# Mutating a nanobody against a Rhizobium LuxR-type helix-turn-helix domain

The surface covered by the nanobody was a helical patch of mixed hydrophobic and basic side chains on an HTH luxR-type domain-containing protein from an unclassified Rhizobium. Every structure and outcome below was predicted by computer, and none was measured in the laboratory.

Target sequence (possibly a single domain of the protein): MPRDDLCPISKRNLEVINWLSHGKSAAETAEIMGISRFTVHRHIRTAMDRLGTSKAVSVVARALREGWIQ

Starting nanobody: DVQLVESGGGLVHPGGSLRLSCAASGRTFNIDIMGWFRQAPGKDREFVAAILLLIDDTYYADSVQGRFTISRDNDKNSVYLQMNSLKPEDTAVYYCAAATDPRTAEDEGSYDYWGRGTQVTVSS

Backbone model:
Amino acid sequence: MPRDDLCPISKRNLEVINWLSHGKSAAETAEIMGISRFTVHRHIRTAMDRLGTSKAVSVVARALREGWIQ
Amino acid sequence: DVQLVESGGGLVHPGGSLRLSCAASGRTFNIDIMGWFRQAPGKDREFVAAILLLIDDTYYADSVQGRFTISRDNDKNSVYLQMNSLKPEDTAVYYCAAATDPRTAEDEGSYDYWGRGTQVTVSS
């Protein structure tokens, strides 16, 4: 069973987090995904809120530990 | 709610520099963008610069690009506008603005909170 089916954050949130985990900036992530930098910012904010964290780097670390991203 | 207080305005000669500060207080935990607008006498208020606080992404009006720098403290609800190579056309009241869940940087209608403004005058 894919672990992303049990993930508390959205698939689009995870896409943003995945690019960040590979060293892409928010600006680069926005260009890759064809969305605005404000939408990238919102995905990060939403993921932080759902995971109860105060830092974007904590979202990346949590996603790696849980296996939601590679 | 959220209060914004600007400081650092004044009178300078052309080519001079000023540093504006904006301190946010109150319920600031969900402020995602802070920025600066300015209004010269008889003109519409116009965008100057902004910063997205979670990712430190910055935006500048074309007229100030390369001369002005927006920055912020690491753990503060404060932003700064370093203004170099000032010109008479930079003369205006400068307003700090802030928003939750921003859609754009440049549209004043997207900002929820505004300061009272600080006067910058560039004159020989």

Residues were numbered sequentially along each chain, without an antibody numbering scheme. Each trial mutated the best nanobody so far, called the template, and was compared with it.

## Trial 1

Leu54→Ile/Ile55→Leu/Thr104→Asp raised computed binding and became the template. In CDR2, Ile54 kept the packing against target His41, Arg45 and Met48 and added Ile44. Leu55 also reached Ile44, retained target Ala26 and His41, and made the backbone hydrogen bond to His41 previously supplied by position 54. CDR3 position 104 still only grazed target Phe38. Fuller coverage of the hydrophobic Ile44 was a plausible source of the gain.

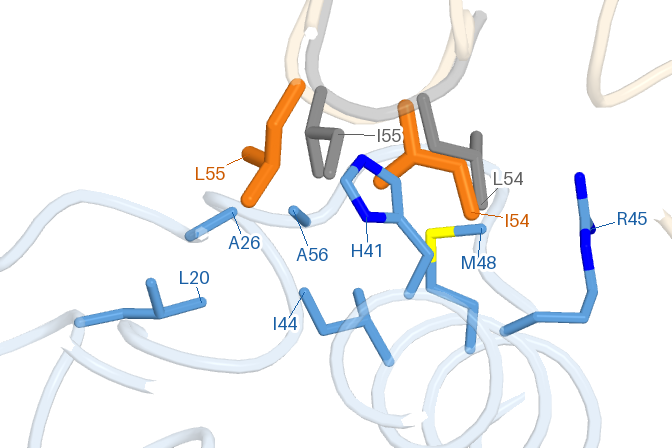
Leu54→Ile/Ile55→Leu near target Ala26, His41, Ile44, Arg45 and Met48, with old side chains gray, new ones orange and target residues blue. The close-ups each come from a single predicted structure, whose polar contacts are dashed; the text goes by what most predictions agree on, which may be fewer bonds.

## Trial 2

With Leu55→Met/Asp57→Glu, computed binding fell sharply. Met55 still lay against target Ala26 and Ile44, and Glu57 preserved the salt bridge to target Arg37, but both CDR2 positions lost their packing and hydrogen bonds with target His41. The longer, more flexible side chains apparently fitted poorly around the histidine.

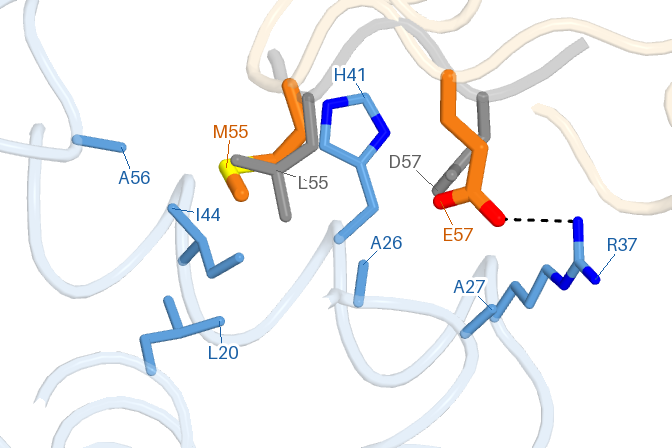
Leu55→Met/Asp57→Glu beside target Ala26, Arg37, His41 and Ile44.

## Trial 3

Leu52→Val/Pro102→His was expected to be a much weaker binder. In the template, CDR2 Leu52 rested on target Phe38 and His41, while CDR3 Pro102 met Phe38 and hydrogen-bonded through its backbone to target Arg42. The variant could not be placed reliably. Valine's shorter reach or the loss of proline's rigidity may have been responsible.

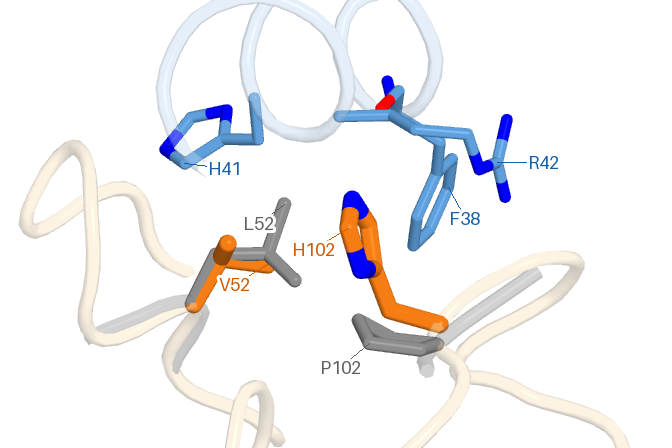
Pro102→His/Leu52→Val overlaid on the template's pose, near target Phe38, His41 and Arg42.

## Trial 4

Leu55→Tyr/Asp101→Leu/Pro102→Gly lowered computed binding substantially and left the binding mode uncertain. The mutations put a bulky ring where leucine had fitted among target Ala26, His41 and Ile44, removed the charge that paired with target Arg42, and probably loosened CDR3. Their separate effects could not be resolved.

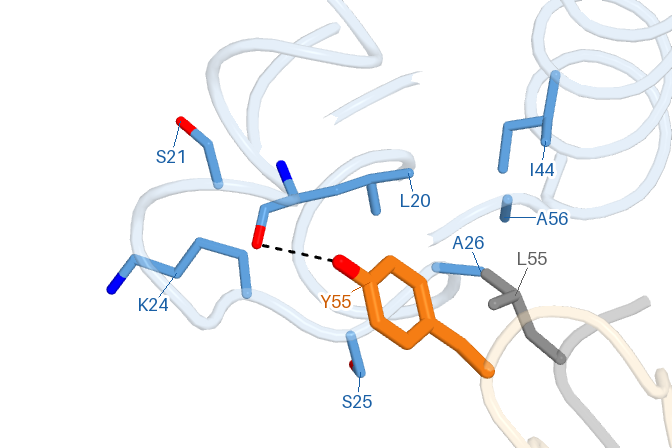
Leu55→Tyr among target Leu20, Ala26, Ile44 and Ala56.

## Trial 5

Predicted binding dropped steeply for Leu52→Thr/Ile54→Gln/Ala105→Ser, and no dependable complex emerged. Binder Leu52 and Ala105 had lain against target Phe38, and Ile54 against target His41, Ile44, Arg45 and Met48. Each replacement was polar, which likely made burial against these largely nonpolar surfaces costly.

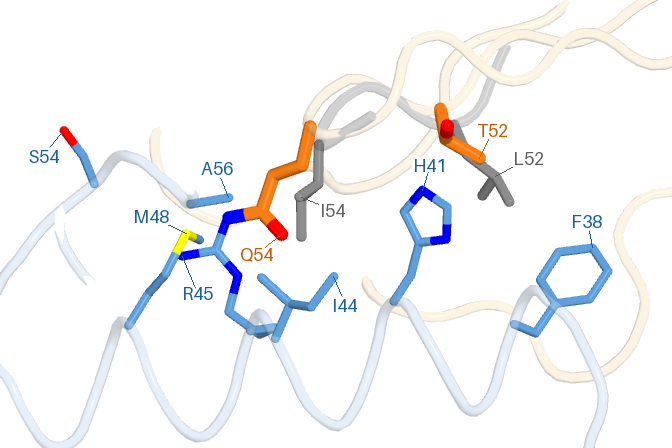
Ile54→Gln/Leu52→Thr superimposed on the template's pose, with target Phe38, His41, Ile44 and Met48.

## Trial 6

Asp101→Glu/Arg103→Lys was expected to be a weaker binder. Glu101 kept the salt bridge to target Arg42, and Lys103 merely brushed target Phe38, whereas Arg103 had sat near the like charge of Arg42. Elsewhere, binder Pro102 shifted from Phe38 to target His41 and Arg42, and binder Asp57 lost its hydrogen bond to His41. Conserving the charges evidently did not conserve the fit.

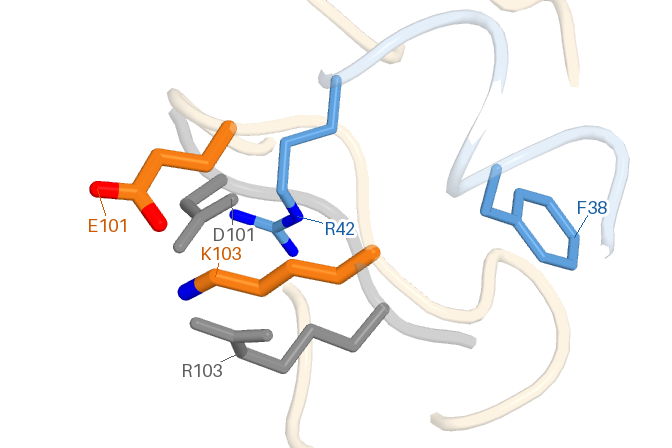
Arg103→Lys/Asp101→Glu near target Phe38 and Arg42.

## Trial 7

Ile54→Tyr/Leu55→Trp brought a large fall in computed binding, with no trustworthy placement on the target. The aliphatic pair had fitted around target His41 and Ile44, and two large aromatic rings probably overfilled that space.

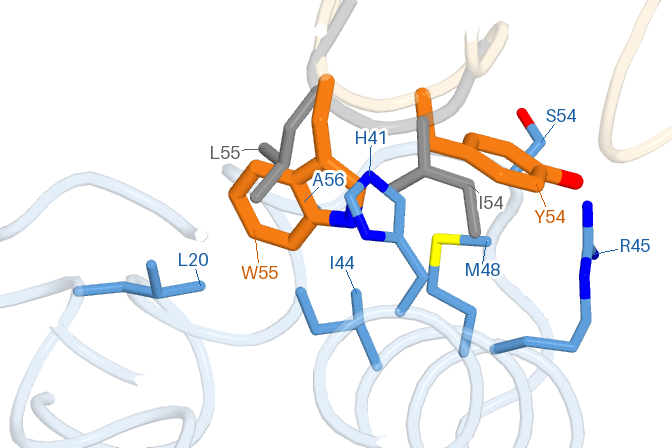
Leu55→Trp/Ile54→Tyr laid onto the template's pose, beside target His41, Ile44, Arg45 and Met48.

## Trial 8

Ile54→Thr/Pro102→Leu/Asp104→Gly was predicted to bind far more weakly. Thr54 hydrogen-bonded to target His41 and still touched Ile44, but no longer covered Arg45 or Met48. Leu102 moved from target Phe38 to His41, and position 104 remained marginal. The new hydrogen bond seemingly could not offset reduced nonpolar contact and a more flexible CDR3.

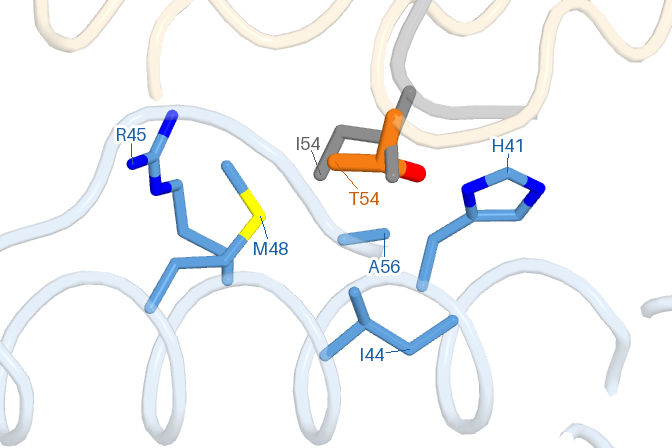
Ile54→Thr facing target His41, Ile44, Arg45 and Met48.

## Trial 9

Asn30→Ser/Ile33→Leu/Ala105→Gly was expected to be a stronger binder and was carried forward as the template. CDR1 positions 30 and 33 gave up faint contacts with target Arg45 and Phe38, respectively, and Gly105 largely withdrew from Phe38. Binder Asp104 now packed against that ring, while binder Pro102 left it for target His41 and Arg42. CDR3 may have settled more favorably, although a similar proline shift had accompanied a loss in trial 6.

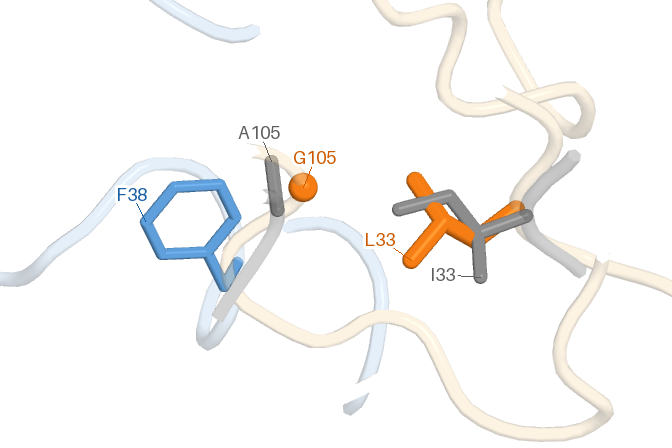
Ala105→Gly/Ile33→Leu around target Phe38.

## Trial 10

Computed binding went down markedly with Tyr59→Leu/Arg103→Met. CDR2 Leu59 kept the contact with target Phe38 and added Arg37, while Met103 only skimmed target Phe38 and Arg42. The nanobody shifted, however, separating its Pro102 from target His41 and Arg42 and its Asp104 from Phe38. This lost CDR3 packing may have outweighed the added contact.

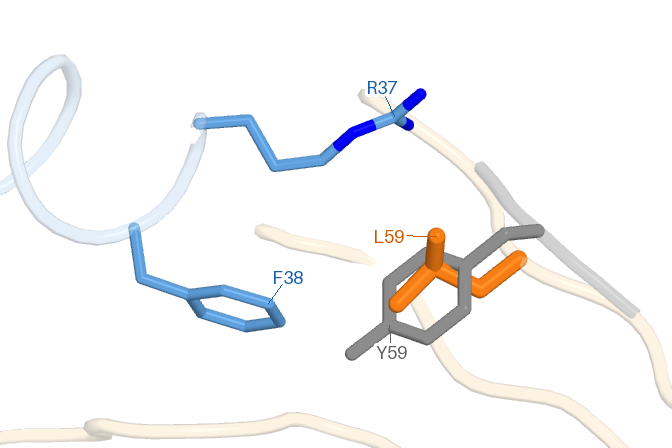
Tyr59→Leu next to target Arg37 and Phe38.

## Trial 11

Phe29→Ser/Arg103→Met reduced computed binding. CDR1 Phe29 had made no stable contact, and serine barely reached target Arg45. The packing of binder Pro102 and Asp104 was lost again, suggesting that Arg103, despite little direct contact, helped to shape CDR3.

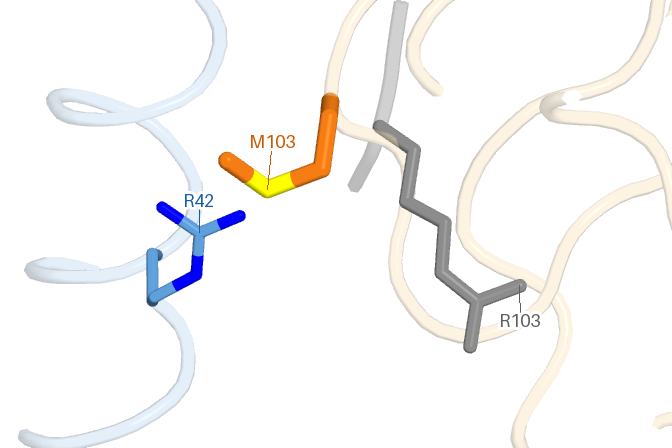
Arg103→Met near target Arg42.

## Trial 12

Asp32→Ser/Ile54→Val/Asp104→Gly was expected to be a considerably weaker binder. Ser32 in CDR1 could not form the salt bridge to target Arg45, and the smaller Val54 lost that arginine too, keeping only His41 and Ile44. Gly104 gave up the packing against target Phe38, and binder Pro102 disengaged. Any of these losses could have contributed.

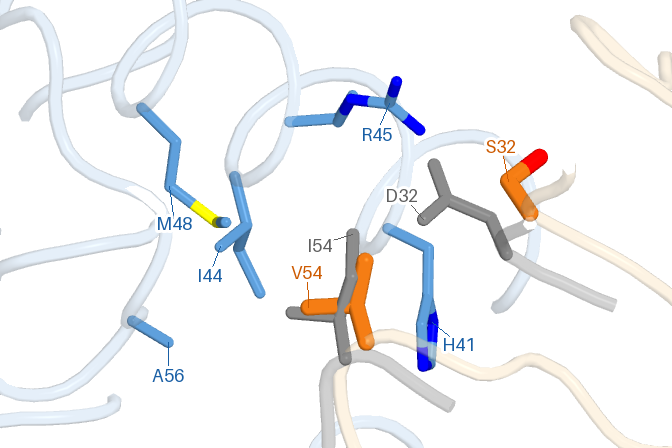
Ile54→Val/Asp32→Ser beside target His41, Ile44, Arg45 and Met48.

## Trial 13

For Asp57→Thr/Arg103→Gln/Gly105→Asp, computed binding declined heavily and the pose was unresolved. Asp57 had paired with target Arg37 while touching Ala26 and His41, and neutral threonine could not supply that salt bridge. The other two mutations, at the edge of target Phe38, may have disturbed CDR3.

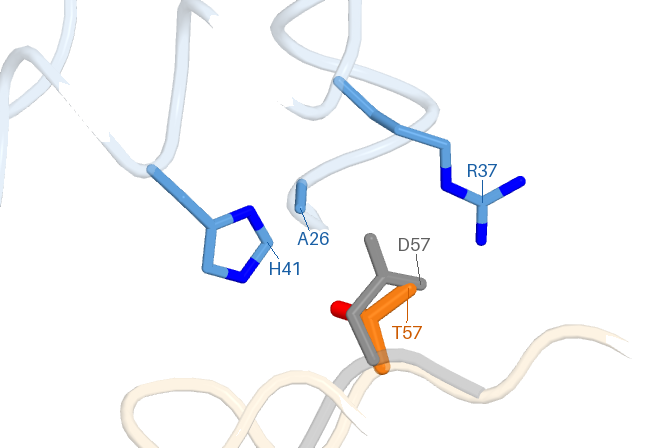
Asp57→Thr placed on the template's pose, with target Ala26, Arg37 and His41.

## Trial 14

Thr58→Ala/Arg103→Met gave a weaker predicted binder. CDR2 position 58 lost its backbone hydrogen bond to target Arg37, implying a local shift, since alanine has the same backbone groups. Met103 scarcely met target Phe38. Binder Leu52 and Asp57 gained contact with Arg37, but binder Ile54 left target Ile44 and Pro102 again lost its packing.

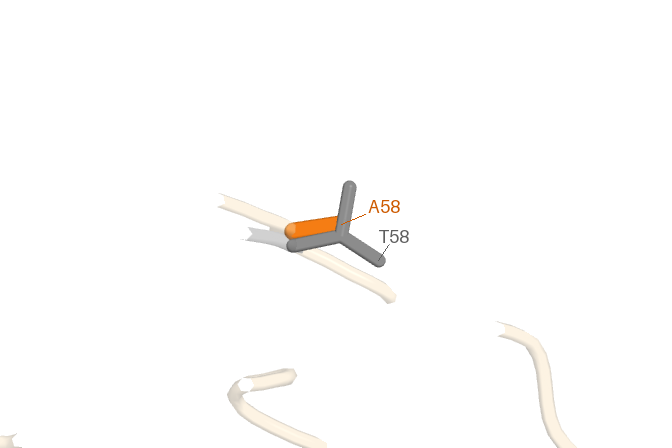
Thr58→Ala, with no target residue near enough to be drawn.

## Trial 15

Leu52→Tyr/Pro102→Asp/Arg103→Phe sent computed binding far down, and no credible pose was found. Tyrosine may have crowded target Phe38 and His41, where leucine had fitted. Aspartate could in principle have paired with target Arg42, but it replaced the proline ring that had rested there.

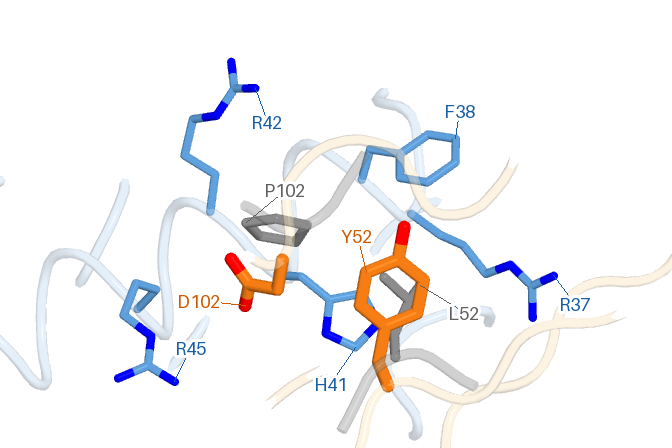
Pro102→Asp/Leu52→Tyr near target Phe38, His41 and Arg42.

## Trial 16

Ile54→His/Asp57→Trp was expected to bind much less well, and its position on the target was uncertain. Histidine brought a polar ring to the site beside target Ile44, while tryptophan added bulk and removed the acidic partner of target Arg37. Both changes plausibly spoiled the fit of CDR2.

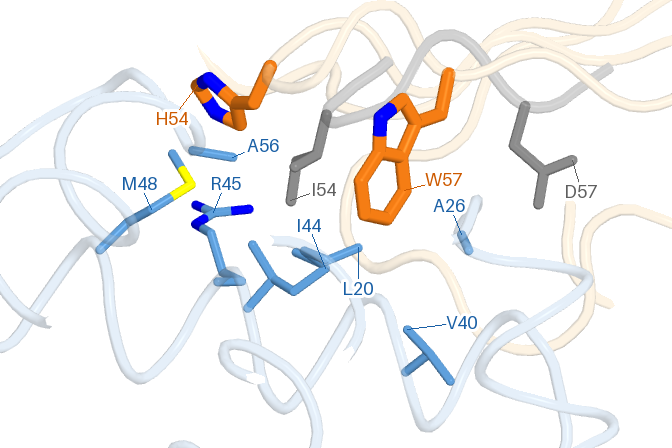
Ile54→His/Asp57→Trp among target Ala26, Ile44, Arg45 and Met48.

## Trial 17

Arg103→Asp/Asp104→Gly caused a large drop in computed binding. Despite its complementary charge, Asp103 only grazed target Arg42 and formed no salt bridge. Gly104 retreated from target Phe38, and binder Pro102 lost target His41 and Arg42. Loop shape appeared to matter more here than charge matching.

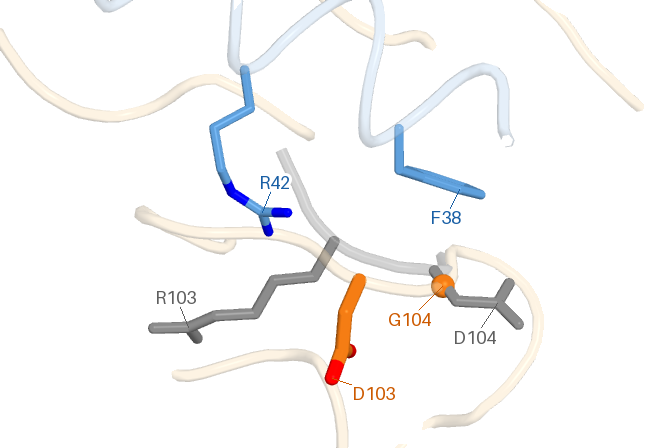
Arg103→Asp/Asp104→Gly by target Phe38 and Arg42.

## Trial 18

Computed binding went up with Tyr59→Leu/Glu106→Arg, and both mutations were kept. Leu59 lay against target Arg37 and Phe38, where tyrosine had packed only against Phe38. CDR3 Arg106 lightly touched Phe38, whereas glutamate had made no lasting contact. Unlike in trial 10, binder Arg103 was retained and the CDR3 packing survived. This pointed to Arg103→Met as the earlier liability, although the contributions of Leu59 and Arg106 were not separated.

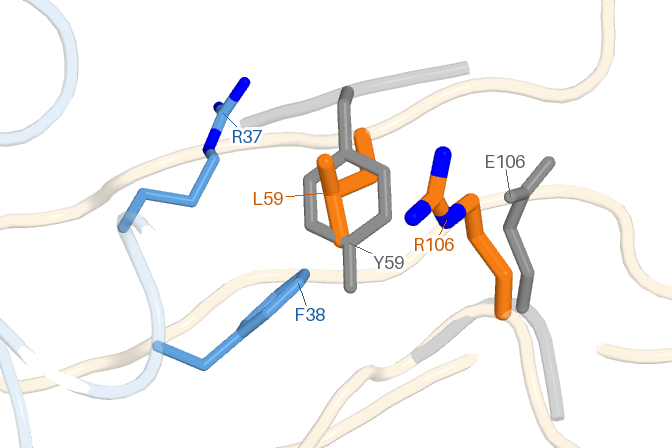
Tyr59→Leu/Glu106→Arg near target Arg37 and Phe38.

## Final design and target preferences

The best design combined the mutations of trials 1, 9 and 18. It had a confidently modelled interface and was expected to be a far stronger binder than the starting nanobody.

Final sequence: DVQLVESGGGLVHPGGSLRLSCAASGRTFSIDLMGWFRQAPGKDREFVAAILLILDDTLYADSVQGRFTISRDNDKNSVYLQMNSLKPEDTAVYYCAAATDPRDGRDEGSYDYWGRGTQVTVSS

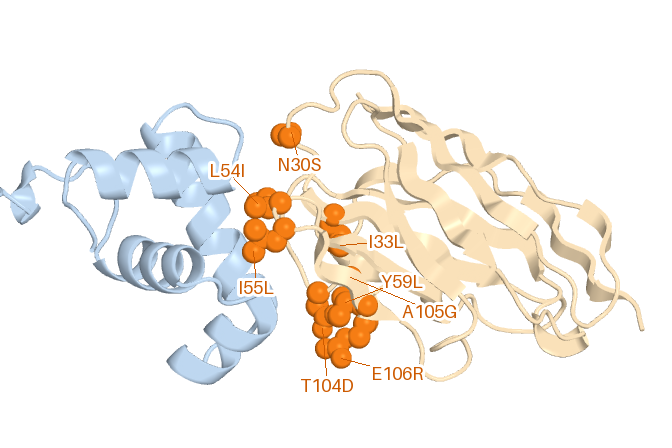
The whole final complex, with the target pale blue, the binder pale orange and side chains that differ from the start as orange spheres.

The predictions favored medium-sized aliphatic side chains in CDR2: Leu52 against target Phe38 and His41, Ile54 against Ile44, Arg45 and Met48, Leu55 against Ala26, His41 and Ile44, and Leu59 against Arg37 and Phe38. Binder Asp32 and Asp57 flanked this core with salt bridges to target Arg45 and Arg37, and the backbone of binder Thr58 also held Arg37. In CDR3, the favored arrangement placed Pro102 on target His41 and Arg42 and Asp104 on Phe38, with Arg103 retained, possibly for loop shape.

Because mutations were always combined, the cautions for individual positions remained inferences. The predictions disfavored variants with aromatic residues at binder positions 52, 54 or 55, smaller or polar residues at 52 or 54, glycine at 104, or any tested replacement of Asp32, Asp57, Asp101, Pro102 or Arg103.